Substitutions in a minibinder for a Nudix hydrolase domain protein

The starting design is a 90-residue minibinder with three helices, set against strands and loops of a Nudix hydrolase domain-containing protein from the Terrabacteria group. All structures here are predicted, and every verdict on binding is computed from them rather than measured.

Target: MSDEVEAVEATPSEEPFLESSGGVVYREKNGVMQVAVVQTQRGAWVLPKGAVEREEDPEAAAIREILEETGIEGEVEEDLGKIRYEVRPDLWTGFVPKVVHQYLLRTTGGNIRPDPSEHVEARWIPVADAVRLLHHANERTVMLRAEEILNRKGPEDSGE

Starting design: PNPGLPMNEKEVKEFLDDIEKFNDEEYSKWKKGKITSTSFKALVLYIQKDLNLVAKQGFEKERIKKIMKRVDEVEKEVNKELEEERKRKQ

Modelled complex:
Amino acid sequence: MSDEVEAVEATPSEEPFLESSGGVVYREKNGVMQVAVVQTQRGAWVLPKGAVEREEDPEAAAIREILEETGIEGEVEEDLGKIRYEVRPDLWTGFVPKVVHQYLLRTTGGNIRPDPSEHVEARWIPVADAVRLLHHANERTVMLRAEEILNRKGPEDSGE
Amino acid sequence: PNPGLPMNEKEVKEFLDDIEKFNDEEYSKWKKGKITSTSFKALVLYIQKDLNLVAKQGFEKERIKKIMKRVDEVEKEVNKELEEERKRKQ
Repeated sequence: MSDEVEAVEATPSEEPFLESSGGVVYREKNGVMQVAVVQTQRGAWVLPKGAVEREEDPEAAAIREILEETGIEGEVEEDLGKIRYEVRPDLWTGFVPKVVHQYLLRTTGGNIRPDPSEHVEARWIPVADAVRLLHHANERTVMLRAEEILNRKGPEDSGE
Repeated sequence: PNPGLPMNEKEVKEFLDDIEKFNDEEYSKWKKGKITSTSFKALVLYIQKDLNLVAKQGFEKERIKKIMKRVDEVEKEVNKELEEERKRKQ
């Protein structure tokens, strides 16, 4: 009878939402922390992401989608939080809530390239440049969190 | 089309064709596991909302009722699956 959060009954307390996952995959090259970003058909730079599949953990979905969209293999190191917003599904009206799980991934392999069905380009860029380049404010906030974590990975704490 | 604005009978018929196609396609994705049950539930609620707006236009009354009944049955199916998914996580 502890504080178990068992929703034995279906409760409407939580609004259902579209669920995607993705994130920031990084590498260190020549002393610079770089992150992968992708470019939409309309020229906007964004983070890679895609729909979570049934029975797929959001971390697994992020790994899969980043590989599919950028060619980069990675493993999850940190949870960067969730982006929440509303979208209008194709063709029709109304807005549907959407949640995108965001993770920090360390590169373990692969060669960067875009998925041409989704994006026109994929690039490694310094994390500081990605903060300025990303089109959406909410993704820039996620990148700032990633940058803070990555700055702590250097041999010195004092300089950030 | 925007069902929150005035629509003529032709526009209502086209909307209903499109929404039935959309519902069937998303249902198929859900059954194949390509979207989560939470994601599909969100789309079902969106469809119900649009159908209610179109019902106010005054056309296709019996067709809308039939489609709504089917969408409500799909909602029950996904609610049941969401409950089962919750139990499996415990």

The binder's second helix lies across target P16 to E19 and reaches the stretch from target P89 to V96. Its first helix meets target W92 and R54, the loop between these helices follows target V52 to R54, and the third helix offers glutamates to target R54. Each trial alters the current lead, the best binder design so far.

Problem: What does I35Q do in the binder's connecting loop?

Solution: I35Q leaves predicted binding about the same. Isoleucine only grazes target V52 and R54, and glutamine grazes these and target E53, so neither seems to contribute much.

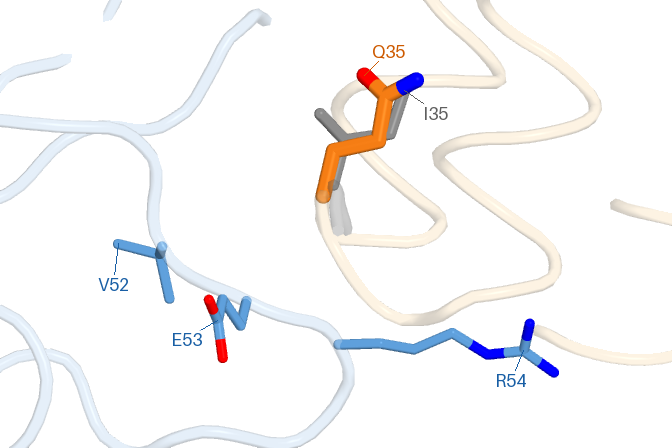
I35Q, with the old side chain in gray, the new one in orange and target V52, E53 and R54 in blue. Throughout, dashed lines are the polar contacts of just the one model drawn; the description keeps to bonds found in a majority of the models.

Problem: How does Q90Y fare at the binder's C-terminus?

Solution: Q90Y is predicted to be tolerated, without gain. Neither glutamine nor tyrosine keeps a consistent contact with the target.

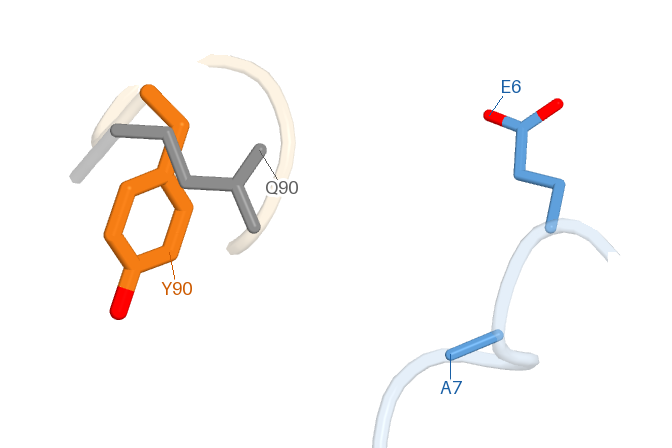
Q90Y with target E6 and A7.

Problem: What follows from E83K, a charge reversal in the third helix?

Solution: E83K is about level by the score. The position has no lasting target partner before or after, which probably makes its charge unimportant.

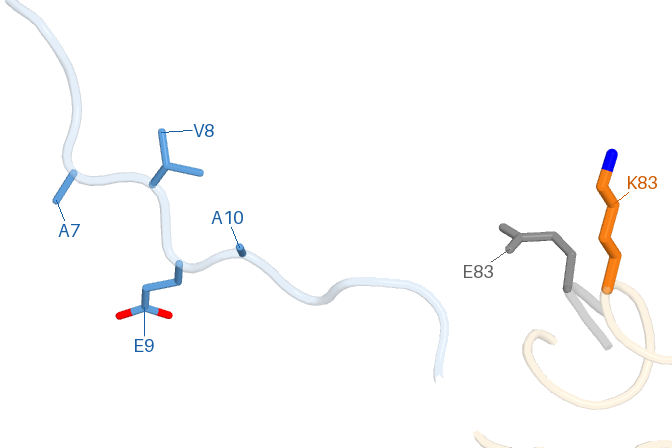
E83K with target A7 to A10.

Problem: What about the opposite reversal, K31E, in the first helix?

Solution: K31E is expected neither to help nor to hurt. Glutamate could in principle pair with target R54, but like lysine it only brushes that residue. The starting design remains the current lead.

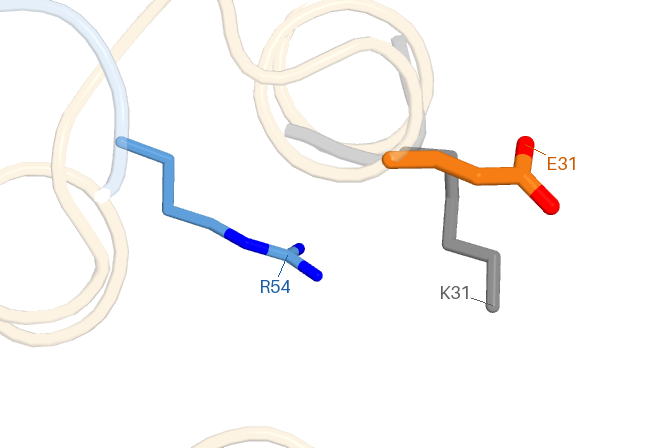
K31E with target R54.

Problem: How does K41R fare in the second helix?

Solution: K41R is predicted to impair binding severely. Lysine rests against target P16, whereas the arginine variant cannot be placed reliably on the target. The charge is unchanged, so the broader guanidinium group may fit poorly, though there are no dependable contacts to confirm this.

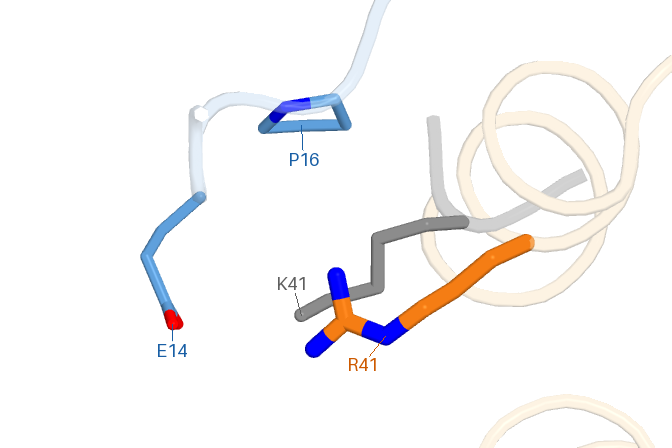
K41R with target E14 and P16.

Problem: What does Y46V do farther along that helix?

Solution: Y46V gives a better predicted binder and becomes the current lead. Tyrosine lies against target P89, W92, G94 and V96 and hydrogen bonds to the backbone of target T93. Valine keeps only the contact with target V96. The contacts do not explain the gain; perhaps a compact hydrophobic group lets the helix settle more easily.

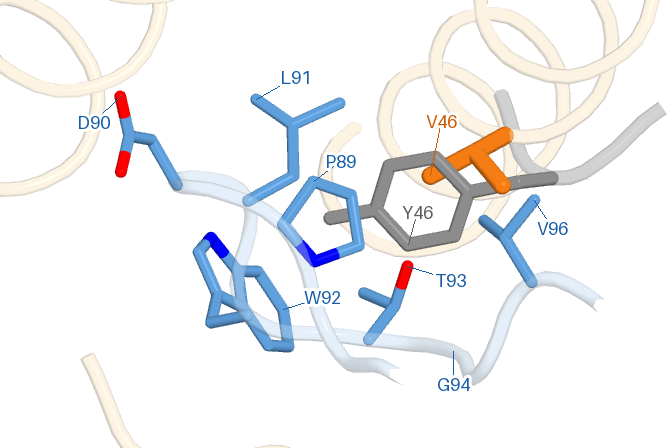
Y46V with target P89 to G94 and V96.

Problem: What is the effect of A42L in the second helix?

Solution: A42L is predicted to be highly damaging. Alanine's methyl group nestles against target P16 and F17, while leucine leaves the binder's placement uncertain. There is probably too little room for a larger side chain.

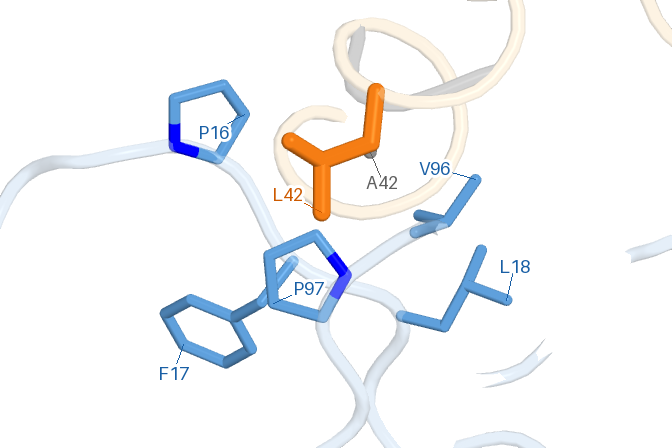
A42L laid onto the earlier design's pose, with target P16, F17, L18, V96 and P97.

Problem: How does S39Y fare near the start of that helix?

Solution: S39Y is far inferior by the score. Serine touches target L18 and hydrogen bonds to the backbone of target F17 and E19. With tyrosine, no trustworthy arrangement emerges, suggesting that the ring prevents this close approach to the target's main chain.

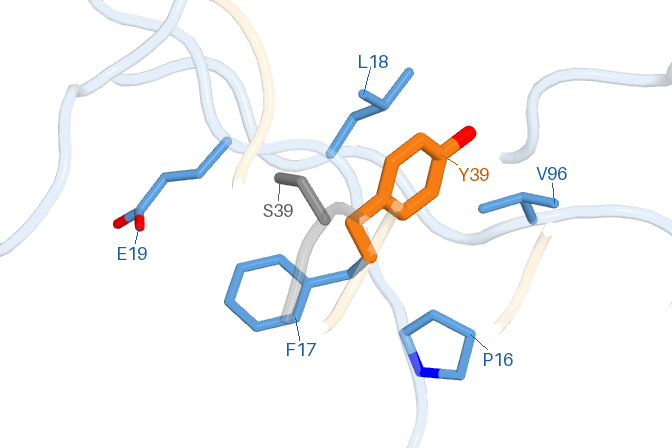
S39Y with target P16 to E19 and V96.

Problem: What does F15Y do in the first helix?

Solution: F15Y is predicted to improve binding, and it joins Y46V in the current lead. Both rings lie against target W92, a natural partner for an aromatic group. The added hydroxyl may suit a partly exposed position, but no new contact accounts for the gain.

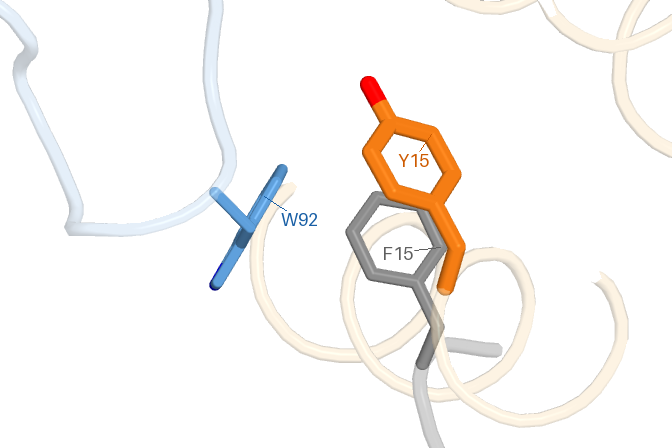
F15Y with target W92.

Problem: What follows from L45F in the second helix?

Solution: L45F makes a much poorer predicted binder. Leucine sits against target P16, while phenylalanine only skims target E15 and P16. The rigid ring seems unable to reproduce leucine's fit on the proline.

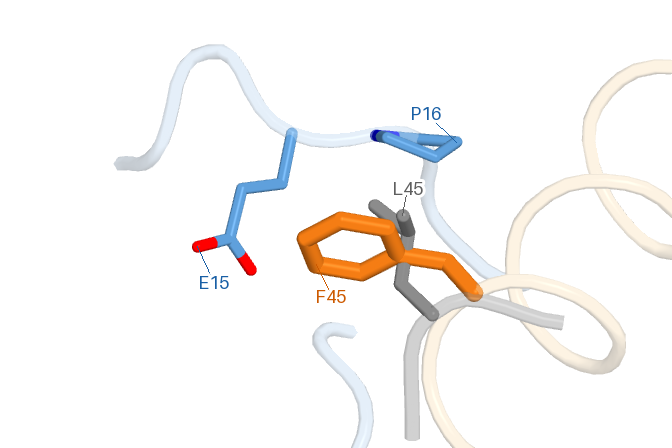
L45F with target E15 and P16.

Problem: How does K34M fare in the connecting loop?

Solution: K34M is expected to hurt greatly. Lysine forms a salt bridge with target E53, and methionine makes only glancing contact with target A51, V52 and E53. Methionine has a similar shape but no charge, which points to the lost bridge as the cause.

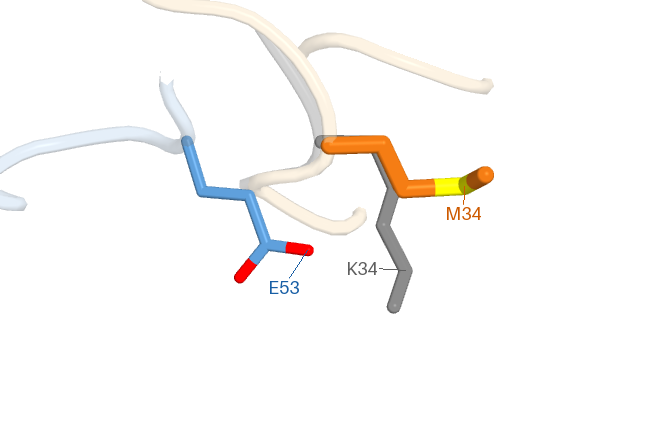
K34M with target E53.

Problem: What is the effect of E85D in the third helix?

Solution: E85D is predicted to impair binding sharply. Glutamate forms a salt bridge with target R54 despite lying near the negative target E55. Aspartate, one carbon shorter, loses the bridge and stays near that like charge, probably keeping the repulsion without the attraction. Elsewhere, binder P1 loses contact with target W92, and binder E81 is no longer close to target E55.

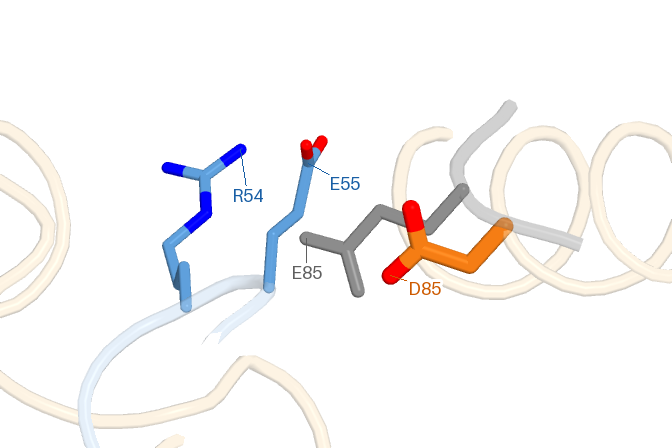
E85D with target R54 and E55.

Problem: What does K34N do in the connecting loop?

Solution: K34N is inferior by the score, though the drop is smaller than with methionine. Asparagine likewise gives up the salt bridge to target E53 and merely brushes target A51 to E53. Polarity alone apparently cannot replace the positive charge.

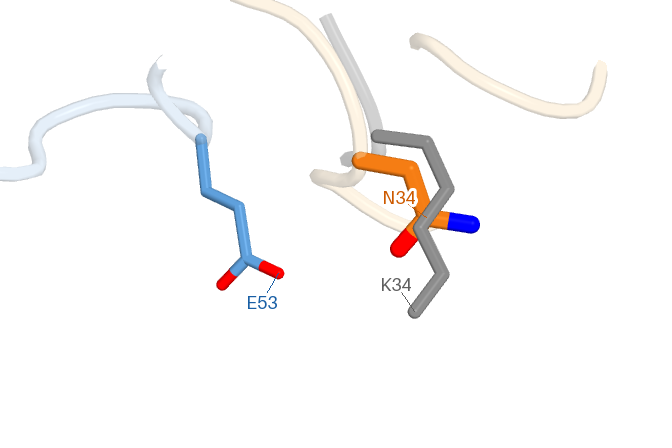
K34N with target E53.

Problem: How does A42Q fare in the second helix?

Solution: A42Q yields a far poorer predicted binder. Alanine's fit against target P16 and F17 gives way to a complex with no dependable orientation. Polar glutamine and nonpolar leucine fare alike, so size is the likely obstacle.

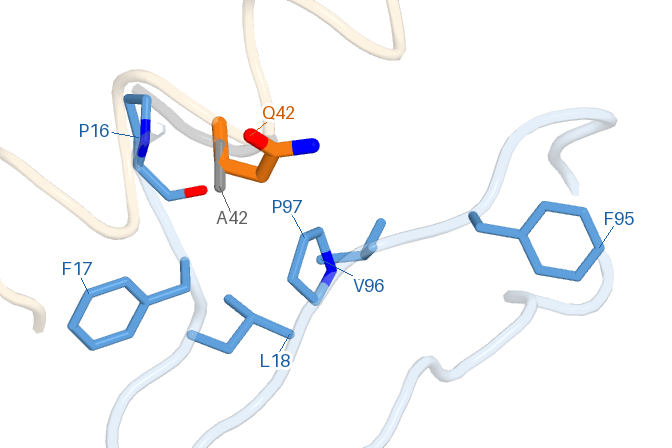
A42Q with target P16 to L18 and F95 to P97.

Problem: What follows from T38N near the start of the second helix?

Solution: T38N is predicted to be advantageous and is added to the current lead. Before the substitution, threonine leans on target F17. Asparagine instead touches target P16 and hydrogen bonds to the backbone of target F17, while binder T36 regains a hydrogen bond to target E19 seen in the starting design. These bonds plausibly secure this end of the helix.

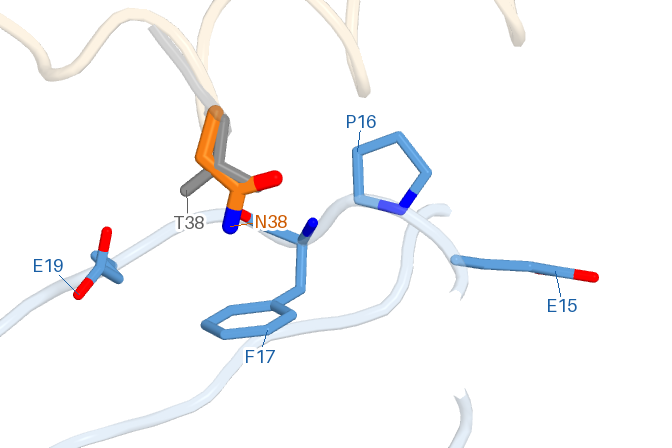
T38N with target E15, P16, F17 and E19.

Problem: What is the effect of L45Q in the second helix?

Solution: L45Q is expected to hurt. Glutamine rests on target P16 as leucine does, so the contacts alone do not explain the loss. A polar amide is probably a poorer match for proline's nonpolar ring.

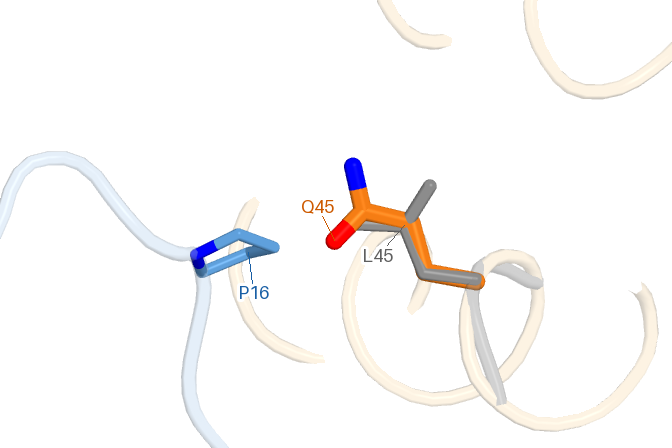
L45Q with target P16.

The best design overall carries F15Y+T38N+Y46V. It is a far better predicted binder than the starting design, and its interface is modelled with confidence.

Final design: PNPGLPMNEKEVKEYLDDIEKFNDEEYSKWKKGKITSNSFKALVLVIQKDLNLVAKQGFEKERIKKIMKRVDEVEKEVNKELEEERKRKQ

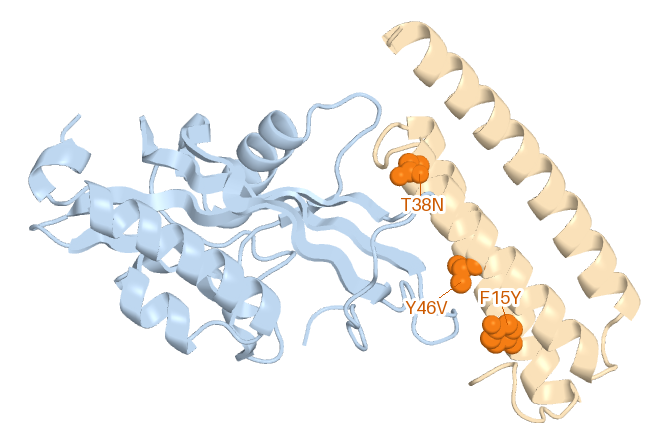
The whole final complex, with the target in pale blue, the binder in pale orange and the side chains of F15Y+T38N+Y46V as orange spheres.

The predictions favor a close fit between the binder's second helix and target P16 to E19. On the binder, this means N38 and a small S39 to hydrogen bond with the target backbone, a tiny A42, and K41 and an aliphatic L45 against target P16. Compact valine is preferred over tyrosine at binder position 46, beside target V96, and tyrosine over phenylalanine at binder position 15, against target W92.

They also favor charged side chains long enough to reach their partners: binder K34 for target E53, and binder E85 for target R54. They argue against bulk at binder positions 39 and 42, arginine at 41, phenylalanine or glutamine at 45, a neutral residue at 34 and a shorter acid at 85. Binder positions 31, 35, 83 and 90, which have little or no target contact, accept the substitutions tried without predicted benefit.